Researcher: The target is a bacterial HTH cro/C1-type domain-containing protein: MTREIPLDTPGEILAEEWLGPMGITQYALAKAIDVPARRINEIVQGKRAITADTAVRLGAFFGVDPQSWMNLQTHYDTEQAREKLGDRLIQIRRNGVANESIASLR

The starting antibody Fv, with heavy (HC) and light (LC) chains each numbered sequentially, is: VH: EVQLVESGGGLVQPGGSLRLSCAASGFTKGYVWMSWVRQAPGKGPEWVANILVVNGETHYVDSVKGRFTISRDNAKNSLYLQMNSLRAEDTAVYYCARSGVLQRAFGYWGQGTLVTVSS VL: DIQMTQSPSSLSASVGDRVTVTCRASEFVGIQFNWYQQKPGKAPKVLIYAINYLQSGVPSRFSGSGSGTDFTLTISSLQPEDFATYYCQQTYSSPWTFGQGTKLEIK

The predicted pose of the binder on its target:
Amino acid sequence: MTREIPLDTPGEILAEEWLGPMGITQYALAKAIDVPARRINEIVQGKRAITADTAVRLGAFFGVDPQSWMNLQTHYDTEQAREKLGDRLIQIRRNGVANESIASLR
Amino acid sequence: EVQLVESGGGLVQPGGSLRLSCAASGFTKGYVWMSWVRQAPGKGPEWVANILVVNGETHYVDSVKGRFTISRDNAKNSLYLQMNSLRAEDTAVYYCARSGVLQRAFGYWGQGTLVTVSS
Amino acid sequence: DIQMTQSPSSLSASVGDRVTVTCRASEFVGIQFNWYQQKPGKAPKVLIYAINYLQSGVPSRFSGSGSGTDFTLTISSLQPEDFATYYCQQTYSSPWTFGQGTKLEIK
Repeated sequence: MTREIPLDTPGEILAEEWLGPMGITQYALAKAIDVPARRINEIVQGKRAITADTAVRLGAFFGVDPQSWMNLQTHYDTEQAREKLGDRLIQIRRNGVANESIASLR
Repeated sequence: EVQLVESGGGLVQPGGSLRLSCAASGFTKGYVWMSWVRQAPGKGPEWVANILVVNGETHYVDSVKGRFTISRDNAKNSLYLQMNSLRAEDTAVYYCARSGVLQRAFGYWGQGTLVTVSS
Repeated sequence: DIQMTQSPSSLSASVGDRVTVTCRASEFVGIQFNWYQQKPGKAPKVLIYAINYLQSGVPSRFSGSGSGTDFTLTISSLQPEDFATYYCQQTYSSPWTFGQGTKLEIK
């Protein structure tokens, strides 16, 4: 199913909701959380996932639960996987244990 | 510009039902919370429910669980609140509001729609 | 649920006064703390998000401060248009809760 509403990456959301409005540069953030500037740049560009290590560092810096970052990244990754699989999910569901067709094979 | 316009409020008897709508314009993102926030006369705001647009994840305040259902029609860019088994304490102005997923302040509000639950 | 307790519940002040309003959260809310202004007959309007960041278009006489559980809204020089009720809010954990409000009257 083609997505009707565009899906921003977690890094784009970080930049749009916090870094931009707060006037925090990527370089300043990287320095503050003790990571290479390239890591922050790649996250903001959508080329790198937010890992648990990064989530904990961001959580400490912003005073938020690191799980919020992991939830956002997990939602994004799951939605991307659904899009890539597309119609293949229909066939997998037909083969699944919850499908009446599979149950009748018993 | 994001604009939110509520409708569907009115007078209803206890035990009745009512469906609120919120028409949104300029809505373009999946990673936003759409919320219903109510305000009883003379009281502060109370967050009632939200829905995450990207996947339809919902949350409710305990006092409305099982009675209210938040939903969204992405094609119509609209938010709904189905309210069943209404009680006198549900009387309030109901606002729809939008926030981000990380910065969660309600930056956008509608004008509100009044719901009165009275015998 | 996180309880948000504002004080005072109301106050009166003169134009030009420095005014402070406090809000205490029953639990840690981190940066997920906001202030709203509401005028009669209108929806609330966000003034300050993330403790101390002014929303675009909000006059610089408004400022926020605090950390963890204790927060303050300050109006450095009160103006006639600042007559309103002010609400704090946490968005750290569900349910997202508001304080009961502080009504500001201008003499």

Modeller: Every structure and outcome here is a computational prediction, not an assay measurement.

Researcher: The first trial is HC Gln103→Phe with LC Phe28→Met. Good idea or bad idea for binding?

Modeller: Bad idea; predicted binding drops sharply. In CDR-H3, Phe103 keeps the backbone hydrogen bond to target Glu17 and adds packing on target Trp18. In CDR-L1, Met28 gives up a faint contact with target Gly63, and LC Ile31 leaves target Phe62. These modest changes don't explain so large a drop. The starting design remains the incumbent.

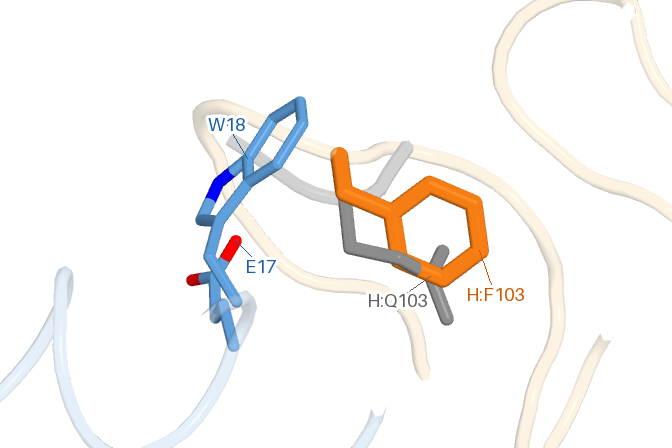
HC Gln103→Phe beside target Glu17 and Trp18, with the old side chain gray, the new one orange and target residues blue. Throughout, dashed lines are the polar contacts of just the one model drawn; only those that persist from model to model count as bonds in the text.

Researcher: Is the interaction likely to be reinforced by HC Phe27→Leu with LC Tyr49→Thr?

Modeller: No, it is predicted to stay about as is. HC position 27, in CDR-H1, has no steady target contact either way. The framework residue LC Tyr49 only grazes target Pro21 and Met22, so the shorter threonine probably has little to lose. Neither swap is kept.

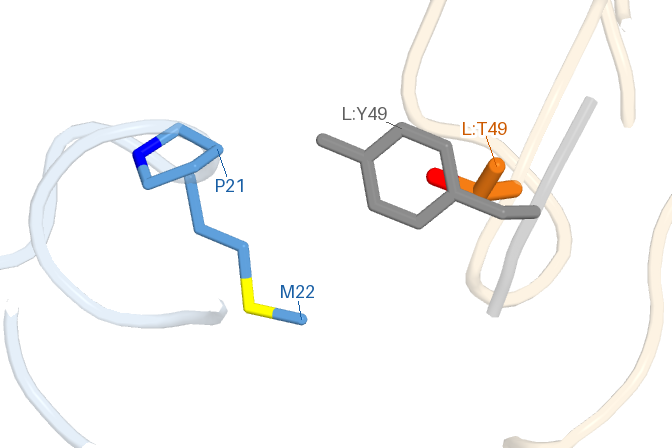
LC Tyr49→Thr with target Pro21 and Met22.

Researcher: Is the variant with HC Tyr31→Asn and HC Val54→Ile predicted to bind more strongly?

Modeller: No, it appears comparable. Tyr31, in CDR-H1, lies against target Leu7, Ile13, Leu72, His75 and Tyr76, and hydrogen-bonds to the Tyr76 backbone. Of these, the small asparagine keeps only Ile13, but it adds a hydrogen bond to target Asp8. In CDR-H2, Ile54 extends valine's packing on target Leu7 to His75. Gains may offset losses, and the incumbent stays.

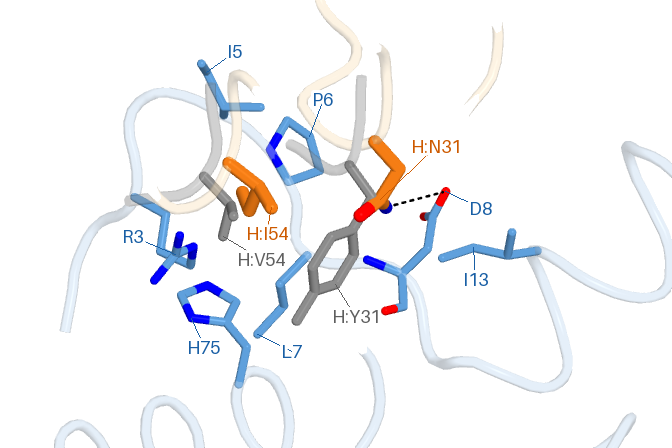
HC Tyr31→Asn and Val54→Ile among target residues including Leu7, Asp8, Ile13 and His75.

Researcher: Tag HC Tyr31→Asn with HC Asn55→Gln as better, worse or tie.

Modeller: A predicted tie, so neither is kept. Asn31 now rests only on target Ile13. In CDR-H2, the longer Gln55 trades a hydrogen bond to target His75 for packing against it. Tyrosine's broad footprint seems less essential than it looks.

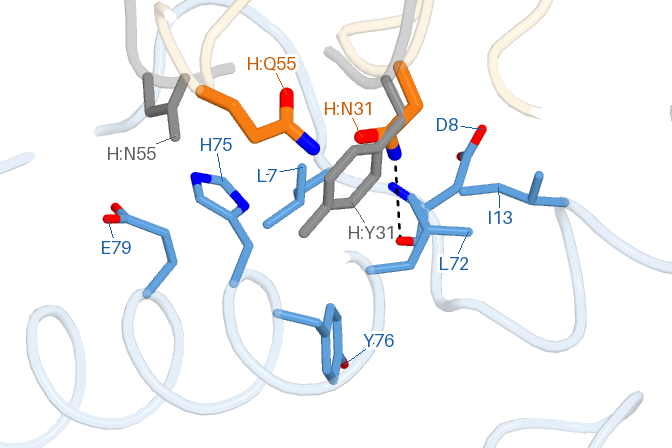
HC Tyr31→Asn and Asn55→Gln near target Leu7, Ile13, Leu72, His75 and Tyr76.

Researcher: Is HC Leu102→Pro with LC Ile31→Val worth pursuing for binding?

Modeller: No, it is predicted to bind far worse, with no reliable placement on the target. In the incumbent, CDR-H3's Leu102 nestles among target Ile13, Trp18, Trp69 and Leu72, while its backbone hydrogen-bonds to Glu17. LC Ile31 touches target Trp18 and Phe62 and shares a backbone hydrogen bond with Gly63. Proline constrains the loop and lacks an amide hydrogen, making it the likelier culprit, though valine also trims a packing side chain.

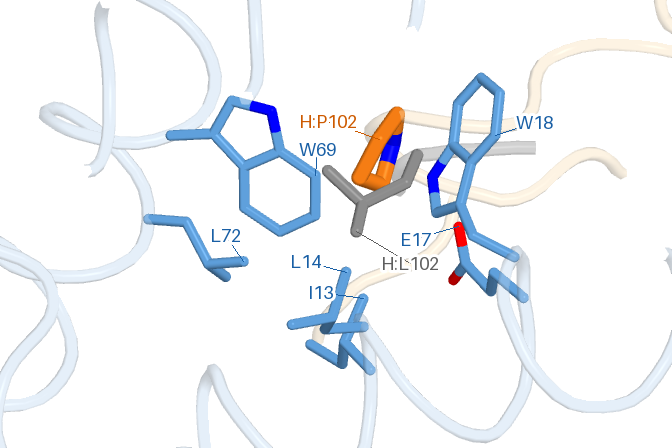
HC Leu102→Pro with target Ile13, Glu17, Trp18, Trp69 and Leu72.

Researcher: HC Leu102→Tyr with LC Tyr53→Leu: good idea or bad?

Modeller: Bad idea; modelled binding drops. Tyr102 gains packing and a hydrogen bond to the backbone of target Ser68 but loses Trp69, and HC Val101 comes off target Ile13. A rigid ring may fit this hydrophobic pocket poorly. In CDR-L2, Leu53 still meets target Met22, though losing the aromatic face could also matter. Both are dropped.

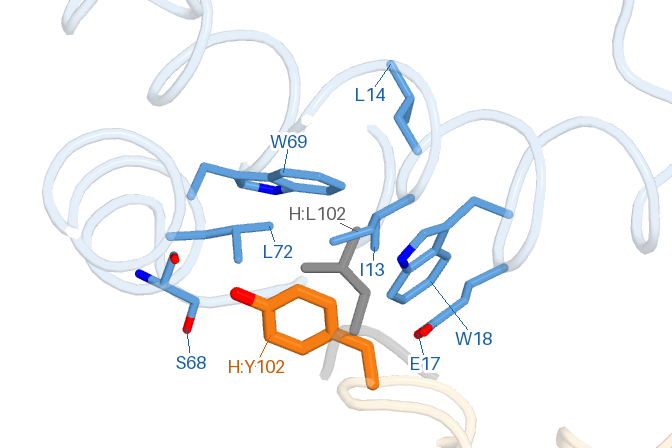
HC Leu102→Tyr with target Ile13, Trp18, Ser68, Trp69 and Leu72.

Researcher: Is the interaction likely to be reinforced by HC Tyr31→Arg with HC Gln103→Ile?

Modeller: No, it is predicted to be undermined. Arg31 forms salt bridges with target Asp8 and Glu16, but gives up Leu7, Leu72, His75 and Tyr76. The binder shifts, and HC Lys29 loses its own bridge to target Glu16. Ile103 retains the backbone bond to target Glu17. Arginine may partly be displacing an existing charge pair. The incumbent stands.

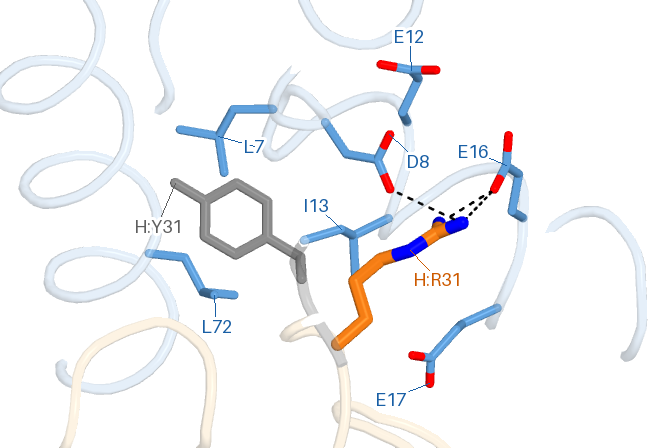
HC Tyr31→Arg near target Asp8, Ile13, Glu16 and Glu17.

Researcher: Is HC Gly100→Asp with HC Val101→Arg predicted to bind more strongly?

Modeller: No, it appears to bind far more weakly, and no trustworthy pose emerges. In the incumbent's CDR-H3, Gly100 skims target Glu17, while Val101 packs on target Ile13 and bonds to Glu17 through its backbone. Aspartate could repel that glutamate, and arginine puts a long, charged group in a hydrophobic spot. Either could be responsible.

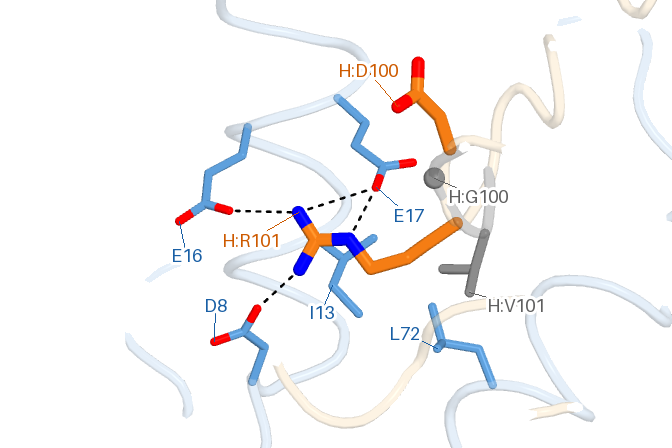
HC Gly100→Asp and Val101→Arg near target Ile13, Glu16 and Glu17.

Researcher: Better, worse or tie for HC Gly30→Lys with HC Leu102→Met?

Modeller: Better, by prediction. In CDR-H1, Gly30 only brushes target Ile5, whereas Lys30 packs on target Leu7, and neighbouring HC Tyr31 gains target Asp8. Met102 preserves leucine's pocket contacts and backbone bond while also reaching target Ser68. Its flexible, unbranched chain may follow the pocket more closely, but the credit belongs to the pair. Both swaps enter the new incumbent.

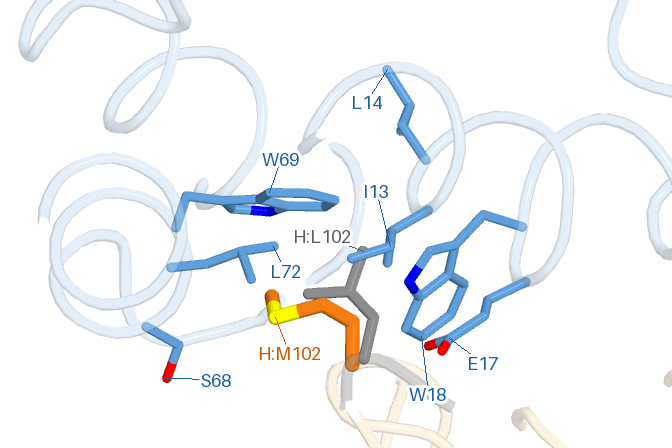
HC Leu102→Met with target Ile13, Trp18, Ser68, Trp69 and Leu72.

Researcher: Is LC Gly30→Arg with LC Gln32→Phe worth pursuing?

Modeller: Yes, it is predicted to bind better, and both CDR-L1 swaps join the incumbent. Arg30, like glycine, hardly meets target Gly63. Phe32 rests on target Val64 as glutamine does, while LC Ile31 loses target Phe62. A nonpolar ring plausibly suits valine better than an amide, but the contacts alone don't explain the gain or divide it between the swaps.

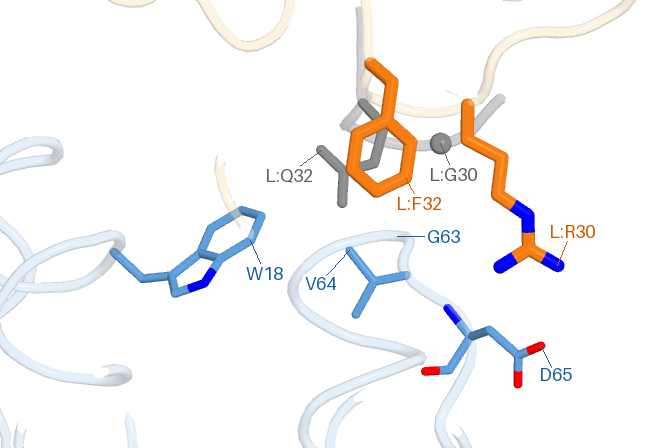
LC Gly30→Arg and Gln32→Phe near target Trp18, Gly63, Val64 and Asp65.

Researcher: HC Phe106→Leu with HC Gly107→Arg: good idea or bad?

Modeller: Neither, really. Predicted binding holds steady. These positions at the end of CDR-H3 make no lasting target contact before or after, which probably explains the tolerance. They are not carried forward.

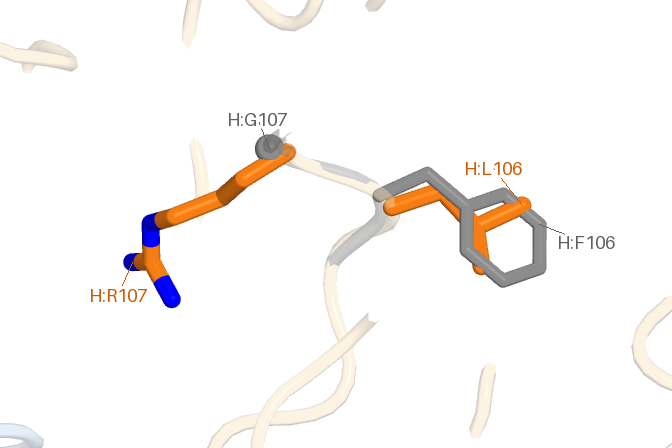
HC Phe106→Leu and Gly107→Arg, with no target residue close enough to draw.

Researcher: Is the interaction likely to be reinforced by HC Gly100→Ala with LC Tyr53→Arg?

Modeller: No, the prediction has it undermined. Ala100 presses on target Glu17, where glycine leaves room. Arg53 still touches target Met22, but LC Tyr49 loses its packing on Met22 and its hydrogen bond to the target Pro21 backbone, both present in the current incumbent. Crowding or disruption of the tyrosine pair could be the cause. Neither swap stays.

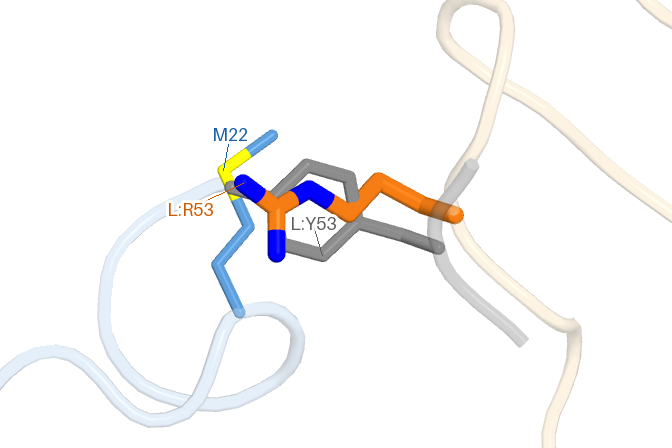
LC Tyr53→Arg beside target Met22.

Researcher: Is LC Phe32→Trp with LC Tyr53→Arg predicted to bind more strongly?

Modeller: No, it appears to bind more weakly, leaving the incumbent in place. The larger Trp32 keeps target Val64 and reaches Trp18, but LC Ile31 loses Trp18, so one contact replaces another. Arg53 again lies on target Met22. Each variant lacking LC Tyr53 has fared worse, which suggests its ring suits methionine, although it is never changed alone.

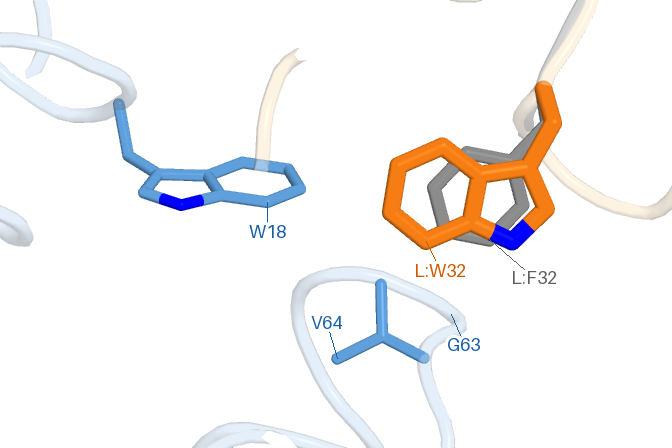
LC Phe32→Trp with target Trp18, Gly63 and Val64.

Researcher: How would you tag HC Tyr31→Asp with HC Asn55→Asp: better, worse or tie?

Modeller: Worse in the prediction, so both are discarded. Asp31 touches only target Asp8, surrendering tyrosine's other packing and its hydrogen bonds to target His75 and Tyr76. Asp55 just grazes target His75, where asparagine now has no steady contact. HC Lys29 loses salt bridges to target Asp8 and Glu16, while HC Lys30 leaves Leu7 for Glu16. Since the similarly sized asparagine was tolerated at HC 31 earlier, negative charge near this acidic patch is a plausible cause.

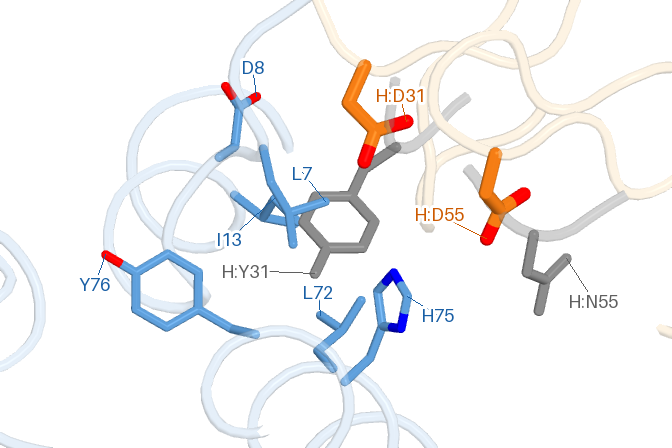
HC Tyr31→Asp and Asn55→Asp near target Leu7, Asp8, Ile13 and His75.

Researcher: Is HC Tyr31→Glu with LC Phe32→Pro worth pursuing?

Modeller: No, it is predicted to bind far worse. Glu31 keeps target Leu7, Asp8 and Ile13 and hydrogen-bonds to the Asp8 backbone, but brings like charges together and loses Leu72, His75 and Tyr76. Pro32 touches target Gly63 instead of Val64. HC Lys30 and Val101 also lose their packing. Repulsion and a lost hydrophobic contact may both contribute.

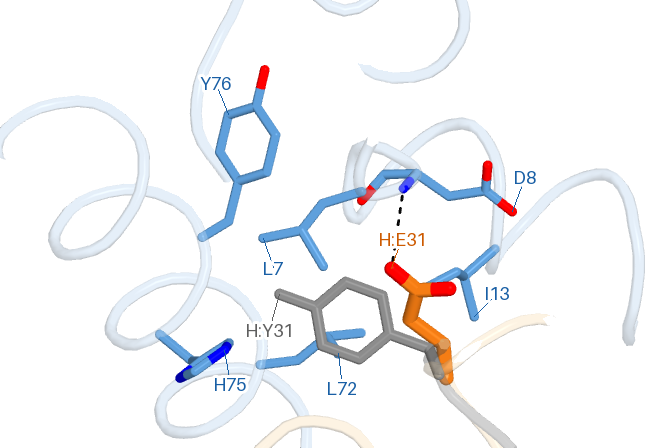
HC Tyr31→Glu with target Leu7, Asp8, Ile13, Leu72 and His75.

Researcher: HC Tyr31→Trp with HC Val54→Ile: good idea or bad?

Modeller: Bad idea; computed binding falls steeply. Trp31 packs on the same target residues as tyrosine, but exchanges the hydrogen bonds to His75 and the Tyr76 backbone for one to the Asp8 backbone. Ile54 adds target Leu7 to valine's His75 contact. Asparagine also lacks tyrosine's bonds and was tolerated earlier, even with Ile54, so tryptophan's bulk is a suspect. The contacts don't account for the size of the fall, and the incumbent stays.

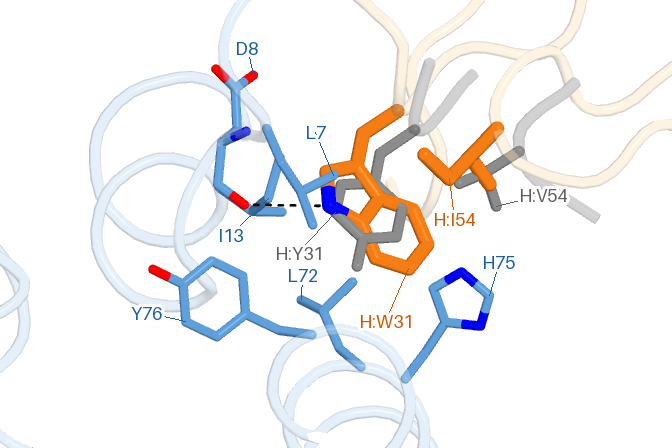
HC Tyr31→Trp and Val54→Ile near target Leu7, Asp8, His75 and Tyr76.

Researcher: Which design comes out best overall?

Modeller: The one carrying HC Gly30→Lys, HC Leu102→Met, LC Gly30→Arg and LC Gln32→Phe. It is predicted to bind far better than the start, with a confidently modelled interface.

Its sequence is: VH: EVQLVESGGGLVQPGGSLRLSCAASGFTKKYVWMSWVRQAPGKGPEWVANILVVNGETHYVDSVKGRFTISRDNAKNSLYLQMNSLRAEDTAVYYCARSGVMQRAFGYWGQGTLVTVSS VL: DIQMTQSPSSLSASVGDRVTVTCRASEFVRIFFNWYQQKPGKAPKVLIYAINYLQSGVPSRFSGSGSGTDFTLTISSLQPEDFATYYCQQTYSSPWTFGQGTKLEIK

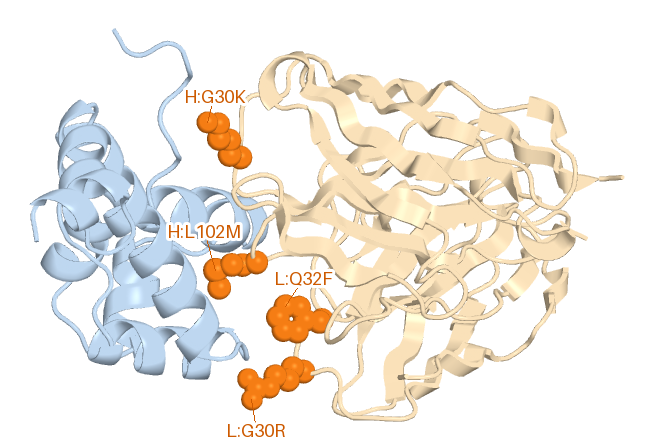
The whole final complex, with the target pale blue, the binder pale orange and side chains that differ from the start as orange spheres.

Researcher: What does this target want from a binder?

Modeller: The predictions favor a CDR-H3 whose backbone at HC 101 to 103 hydrogen-bonds to target Glu17, with glycine at 100, valine at 101 against target Ile13 and glutamine at 103. HC 102 suits a flexible hydrophobic side chain, methionine in the best design, among target Ile13, Trp18, Ser68 and Trp69.

In CDR-H1, they favor HC Lys29 facing target Asp8 and Glu16, HC Lys30 along target Leu7, and HC Tyr31 reaching target Leu72, His75 and Tyr76, though asparagine is tolerated there on the starting design. The light chain does best with Ile31 on target Trp18, Phe32 on target Val64 (introduced with LC Arg30), and Tyr49 and Tyr53 around target Met22.

They disfavor charged residues or tryptophan at HC 31, charges at HC 100 and 101, proline or tyrosine at HC 102, proline or tryptophan at LC 32, and replacing LC Tyr53. Because every swap has a partner, each of these preferences is an inference from paired changes.